The binder covered a broad surface of strands and neighboring loops on its target, a bacterial right-handed beta helix domain-containing protein. Structures and binding changes alike came from a prediction model's assessment of each variant's interface, not from measurement.

Target sequence: MMKEDISIIIKTNWNSENQNFNEIPWDYTPPTFYTAENLQIKSGGRAIIMAGSDNVVRNNTIEVDGRTAVYLYGPRSLVEGNTFIVHMDPRDKAPLPAILKLRDADGSIIRNNRFIVKRSGLFRKKEEEPQAGINLLESKGVVIEGNVFEQVALPVRKDAASTTAESGNTSQGGR

The starting design, a 67-residue minibinder: MLEATIELRSSSGEVQTYVILADSPDQDSGSFIELYIEFAGRNFLARARVKDGRLRVKVEEIDPDDD

A model of the two together, with the target as the first chain:
Amino acid sequence: MMKEDISIIIKTNWNSENQNFNEIPWDYTPPTFYTAENLQIKSGGRAIIMAGSDNVVRNNTIEVDGRTAVYLYGPRSLVEGNTFIVHMDPRDKAPLPAILKLRDADGSIIRNNRFIVKRSGLFRKKEEEPQAGINLLESKGVVIEGNVFEQVALPVRKDAASTTAESGNTSQGGR
Amino acid sequence: MLEATIELRSSSGEVQTYVILADSPDQDSGSFIELYIEFAGRNFLARARVKDGRLRVKVEEIDPDDD
């Protein structure tokens, strides 16, 4: 019988010292950014979703089972120095998703990441659509540089509205 | 800079800690971050957003099959 012995402790830094916030004109809305860095995340599904501008995903190790690891919505995201590990079961009937998906992400930078697909078992079924590393939707001026793709069939997928500047990426064992 | 620390601890002594950082408050933004975490064979969703100058965090156990 499963035990219910997991405690969850949440600590935040709420204080009146948010005086910087009170000194900002109320008609000013600065970009909100979130930073996920130096994390070790293991998930049975996706791992991170961020919405907003100027968000940062840096130096994480993210391990997921057959799902998109990270979804980012909004401009000027920075994705750098991460290791993404996706475990694929050839018996899954769902289409293979992208490891990293960006939408409305103009001016984002994806650099110096490792994208790793691991396929269990001896049998590999033919994929109807190749496994993408990075999938871009409606995202212009995205820099993709210095990334390593291991066993990723399609390092970069982009729709007609997306543009990229790609350099220094390497792909090993894909297709 | 706003900071939230999430600590998951099992009765067997396993501990995982996650830190979420957020910049200036955004009172009406749809901005957010979600972390999906497997810990001790169970799955959790941590949701955070900045509201009213505070980084607000909720963590709940989820069924991973709900995707």
């Amino acid at each position: 019988m499963m035990k219910e012995d997991i405690s969850i402790i949440i600590k935040t830094n709420w204080n009146s010292e948010n005086q910087n916030f009170n000194e900002i004109p109320w008609d000013y809305t600065p970009p909100t950014f979130y930073t996920a860095e130096n994390l070790q995340i293991k998930s049975g599904g996706r791992a991170i979703i961020m919405a907003g501008s100027d968000n940062v995903v840096r130096n994480n190790t993210i391990e997921v089972d057959g799902r998109t690891a990270v979804y980012l919505y909004g401009p000027r995201s920075l994705v750098e120095g991460n290791t993404f590990i996706v475990h694929m079961d050839p018996r899954d009937k769902a289409p293979l998703p992208a490891i990293l998906k960006l939408r409305d992400a103009d001016g984002s930078i994806i650099r110096n990441n490792r994208f790793i697909v691991k396929r269990s078992g001896l049998f590999r079924k033919k994929e109807e659509e190749p496994q993408a590393g990075i999938n871009l939707l409606e995202s212009k001026g995205v820099v993709i540089e210095g990334n390593v793709f291991e066993q990723v069939a399609l390092p970069v997928r982009k729709d007609a509205a997306s543009t990229t500047a790609e350099s220094g990426n390497t792909s090993q064992g894909g297709r | 800079m706003l900071e939230a620390t999430i600590e998951l601890r099992s009765s067997s002594g396993e501990v995982q800690t996650y830190v979420i950082l957020a910049d200036s408050p955004d009172q009406d933004s749809g901005s957010f971050i979600e972390l999906y975490i497997e810990f001790a064979g169970r799955n959790f969703l941590a949701r955070a957003r900045v509201k009213d100058g505070r980084l607000r965090v909720k963590v709940e156990e989820i069924d991973p099959d709900d995707d």

The binder's first strand paired through backbone hydrogen bonds with the target between Asp5 and Asn13. Its second strand and the following loop met target Phe33 to Thr35, and its third strand ran along target Lys42 to Ala51. Each candidate carried one binder mutation and was compared with the parent sequence, the best design up to that point.

The first candidate, E34A, was expected to reduce affinity. Binder Glu34, in the third strand, had formed a backbone hydrogen bond with target Ile49, and with alanine the model could not place the binder reliably. Alanine can make the same bond, so the contacts did not explain the loss, although its weaker preference for strands may have contributed.

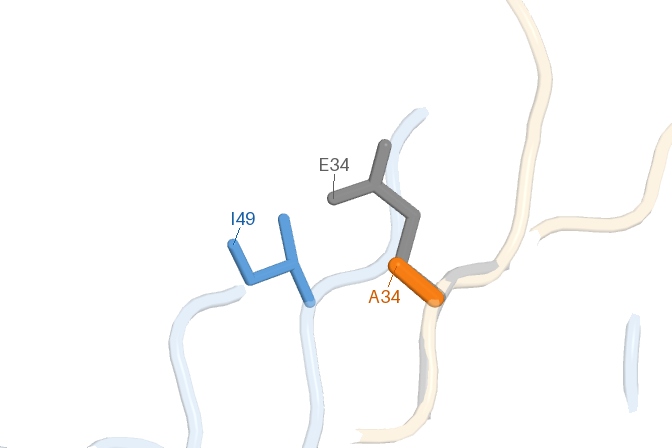
E34A beside target Ile49, with the old side chain in gray, the new one in orange and target residues in blue. The close-ups each come from a single predicted structure, whose polar contacts are dashed; a bond that most other predictions lack is treated as absent in the text.

I6V was predicted to be harmless but no improvement. Binder Ile6, in the first strand, only grazed target Ile9, and valine did likewise. Elsewhere, binder Leu35 gained packing against target Leu39, and binder Asp65 a salt bridge to target Arg67. Valine is also branched and nonpolar, which probably made it an adequate substitute.

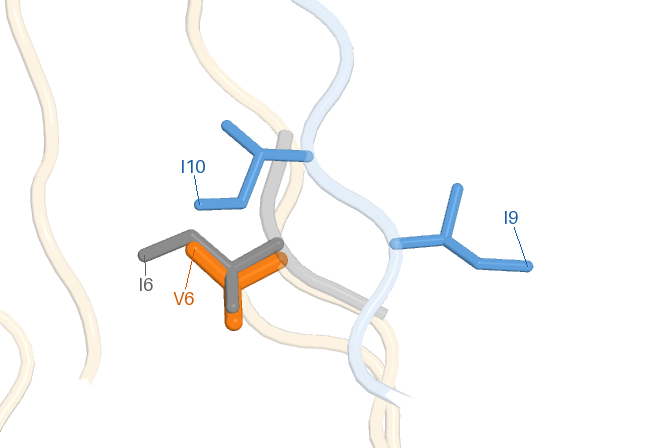
I6V with target Ile9 and Ile10.

With I6A, the binder was far less likely to bind, by the model. No dependable arrangement of the complex emerged. Since isoleucine had hardly touched the target, its bulk probably supported the binder's own fold, a role that valine could fill and alanine could not.

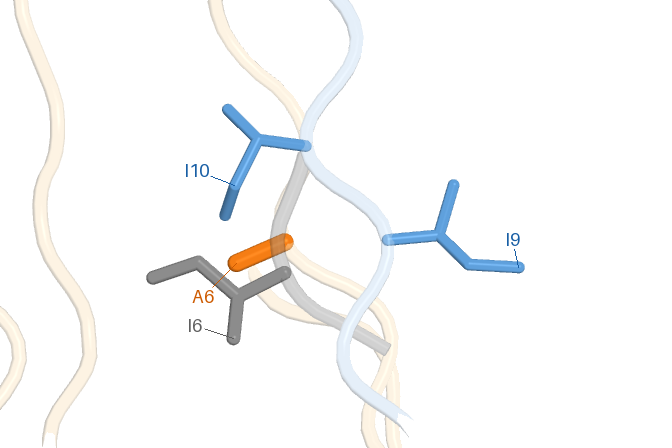
I6A with target Ile9 and Ile10.

L21K was expected to enhance affinity greatly. Binder Leu21, in the second strand, had packed against target Thr35 and paired with its backbone. Lysine kept the backbone bond and traded the packing for a salt bridge to target Glu37, while binder Ser31 lost its packing on target Tyr34. A long, positive side chain appeared to suit this polar, acidic spot better than a hydrophobic one. The candidate became the parent sequence.

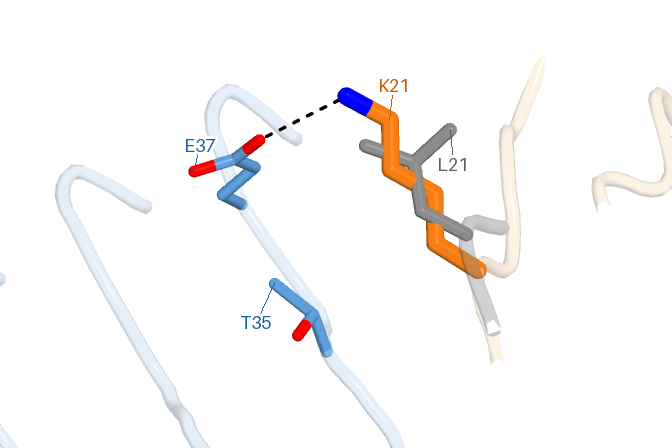
L21K with target Thr35 and Glu37.

For R42K, the predicted effect was neutral. Binder Arg42, in the fourth strand, had packed on target Ile6 and donated a hydrogen bond to the backbone of target Glu4. Lysine lost that bond but packed on both residues. Binder Ser11 gained a hydrogen bond to Glu4, and binder Glu38 lost its packing on target Ser43. These exchanges apparently balanced out.

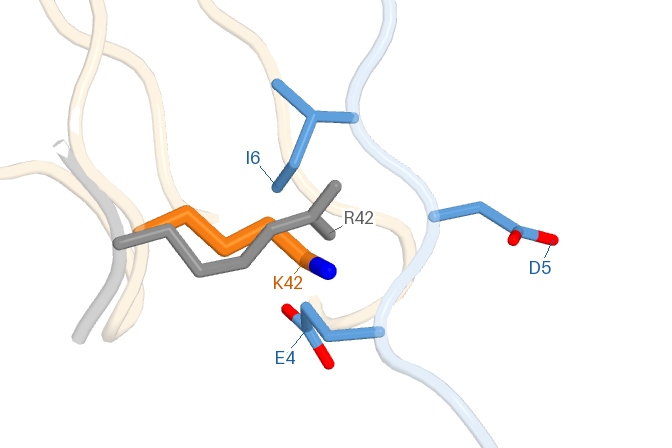
R42K with target Glu4, Asp5 and Ile6.

R42Q was likewise expected neither to help nor to hurt. Glutamine kept the bond to the Glu4 backbone and packed on target Lys3 and Ile6, amid small gains and losses elsewhere. Positive charge therefore seemed dispensable here, and what all three side chains shared was enough length to lie against target Ile6. The parent sequence kept its arginine.

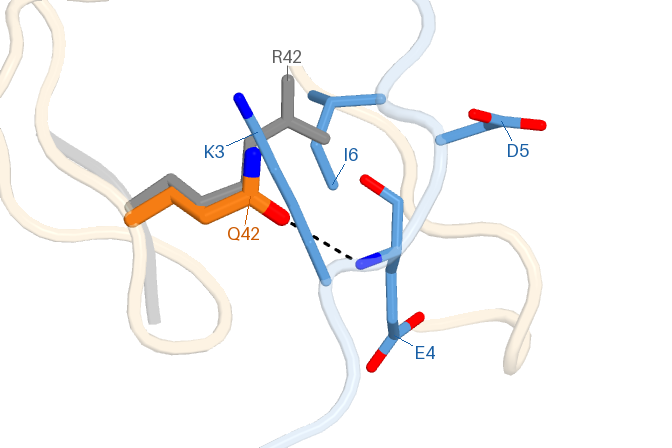
R42Q with target Lys3, Glu4, Asp5 and Ile6.

D23S was predicted to be helpful. Binder Asp23, in the loop after the second strand, had packed on target Phe33 and paired with its backbone. Serine preserved both interactions and added a side-chain hydrogen bond to that backbone. Its hydroxyl can donate a hydrogen bond, which a charged aspartate cannot, and removing a charge beside an aromatic ring may also have helped. D23S joined L21K in the parent sequence.

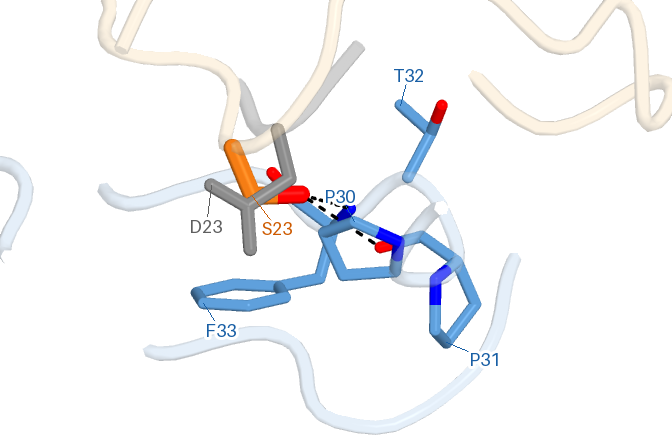
D23S with target Pro30, Pro31, Thr32 and Phe33.

The S12R candidate was about as likely to bind as the parent sequence, by the model. Binder Ser12, in the loop after the first strand, had hydrogen-bonded to target Glu4. Arginine packed against that glutamate and formed a salt bridge with it, and binder Asp65 gained a bridge to target Arg67. Near the target's chain end, water and flexibility may have left a charge pair worth little more than the bond it replaced.

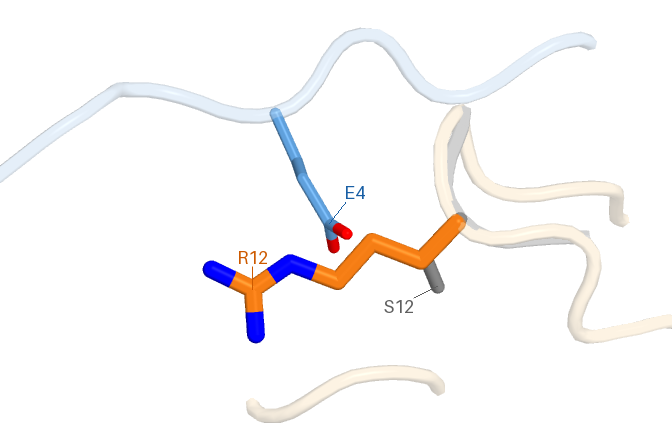
S12R with target Glu4.

S24T left predicted affinity essentially unchanged. Binder Ser24, a loop residue, had hydrogen-bonded to the backbone of target Pro30, whereas threonine merely brushed target Gln19. Binder Met1 gained packing on target Phe33. Either that compensated, or the serine's bond had contributed little.

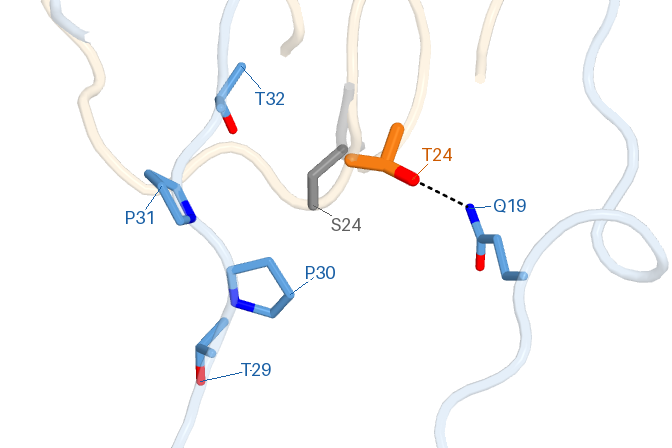
S24T with target Gln19 and Thr29 to Thr32.

I6T was expected to hurt. Threonine lay lightly against target Ile8, Ile9 and Ile10, where isoleucine had grazed only Ile9. Threonine has nearly the shape of the tolerated valine but carries a hydroxyl in place of a methyl group. The comparison suggested that binder position 6 needed nonpolar character as well as bulk.

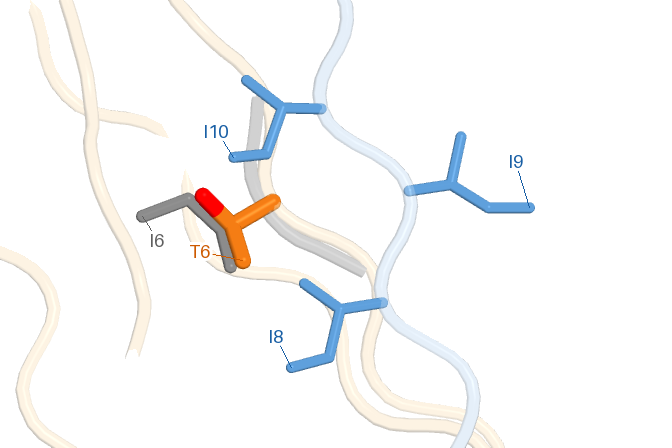
I6T with target Ile8, Ile9 and Ile10.

The predicted effect of F44I was negligible. Binder Phe44, in the fourth strand, had packed on target Ile6 and Ile8, and the smaller isoleucine reached only Ile6. Meanwhile, binder Ala40 gained a backbone bond and packing with target Glu4, and binder Arg42 formed a salt bridge with target Asp5. These additions may have offset the reduced hydrophobic cover.

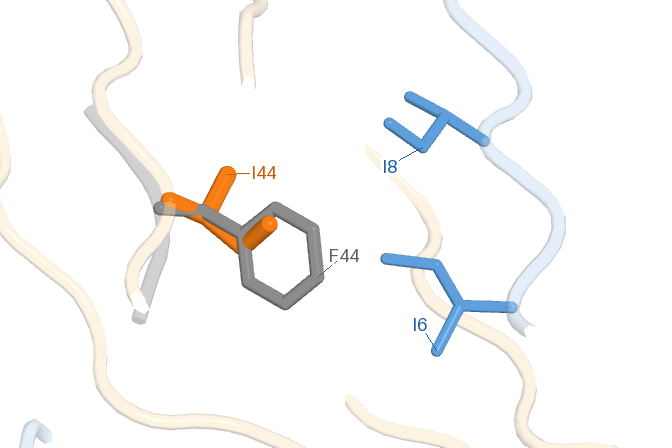
F44I with target Ile6 and Ile8.

A22W was expected to reduce affinity sharply. Binder Ala22, in the second strand, had packed against target Tyr34, and with tryptophan the model found no convincing complex. The large, rigid ring system probably could not fit there without disturbing the backbone pairing on either side.

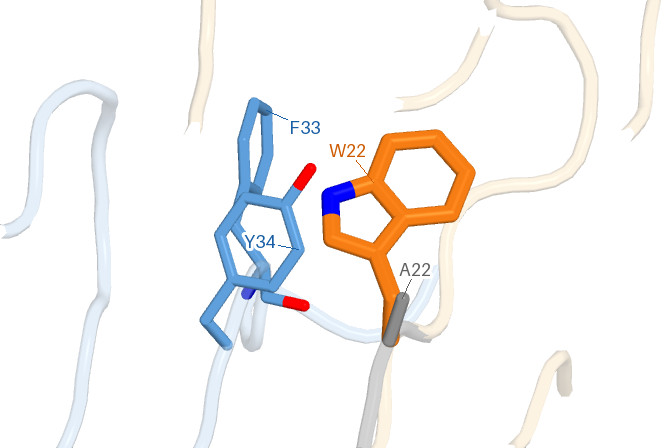
A22W with target Phe33 and Tyr34.

S12Y was predicted to be harmless, though without benefit. Tyrosine gave up the serine's hydrogen bond to target Glu4 and made no lasting target contact, while binder Gln27 gained packing on target Thr29. With serine, arginine and tyrosine all faring alike, position 12 appeared to contribute little, and the serine stayed.

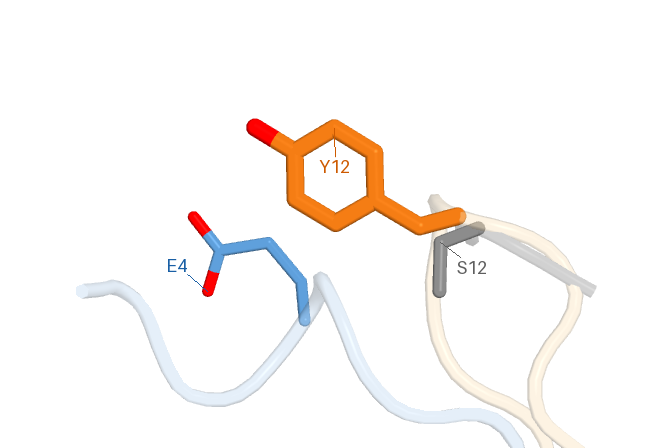
S12Y with target Glu4.

I37V made the binder more likely to bind, by the model. Binder Ile37, in the third strand, had just brushed target Lys42, and valine made similarly faint contact with Ile41, Lys42 and Ser43. Farther away, binder Asp26 gained a backbone hydrogen bond to target Thr32, and binder Gln27 packed on target Thr29. The local contacts did not readily explain the gain, but a smaller side chain may have let the binder settle more closely. I37V was added to the parent sequence.

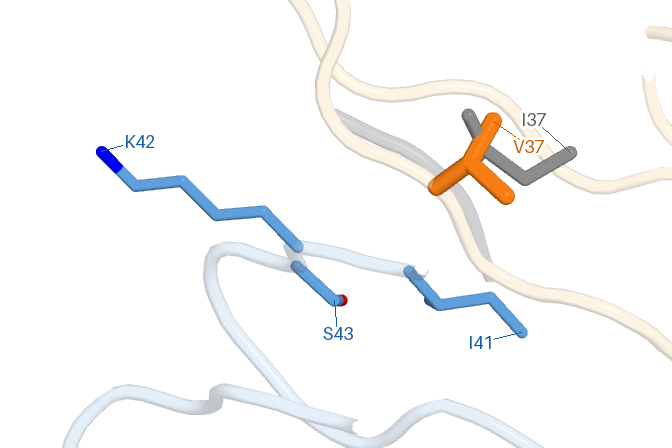
I37V with target Ile41, Lys42 and Ser43.

A22K was expected to make little difference to affinity. Lysine kept alanine's packing on target Tyr34, also packed on target Thr32 and hydrogen-bonded to its backbone. However, binder Ser23 lost its side-chain bond to target Phe33, and binder Ser24 and Asp26 lost their bonds to Thr32. A flexible chain could apparently find room where tryptophan could not, but at the expense of the adjoining loop, and the alanine was retained.

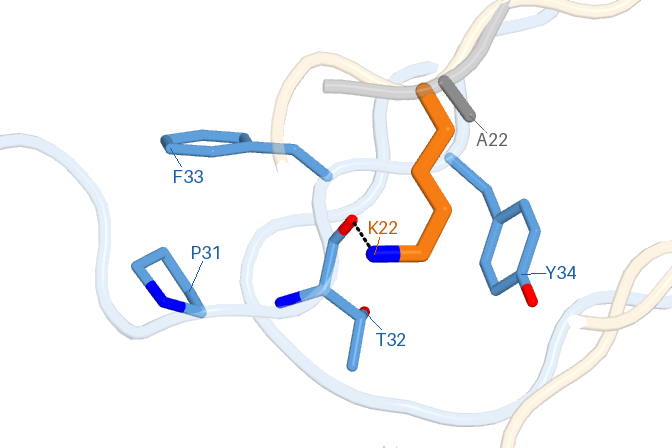
A22K with target Pro31, Thr32, Phe33 and Tyr34.

The best design combined L21K, D23S and I37V. Its interface was modelled with confidence, and it was far more likely to bind than the starting design, by the model.

Its sequence was: MLEATIELRSSSGEVQTYVIKASSPDQDSGSFIELYVEFAGRNFLARARVKDGRLRVKVEEIDPDDD

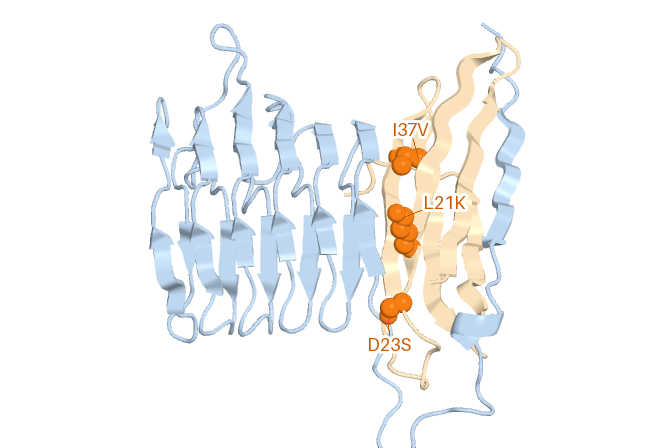
The final complex, with the target in pale blue, the binder in pale orange and side chains that differ from the start as orange spheres.

The predictions favored a binder that paired its backbone with target Asp5 to Asn13, Phe33 to Thr35, and Lys42 to Ala51 while covering the nearby hydrophobic side chains. Binder Leu8, Phe39, Phe44, Val57 and Val59 covered the patch of target Ile6, Ile8 and Ile10, and binder Phe32, Ile33, Leu35 and Tyr36 together covered target Ile48 to Ala51, although most of these positions were never varied.

The clearest preferences on the binder were for lysine at 21 to reach target Glu37, a small hydrogen-bond donor at 23 beside target Phe33, valine over isoleucine at 37, and a branched nonpolar residue at 6. Positions 12, 24, 42 and 44 accepted the substitutions tried, without predicted gain. The predictions argued against alanine or threonine at 6, alanine in place of Glu34, and a bulky ring at 22, where alanine sufficed against target Tyr34.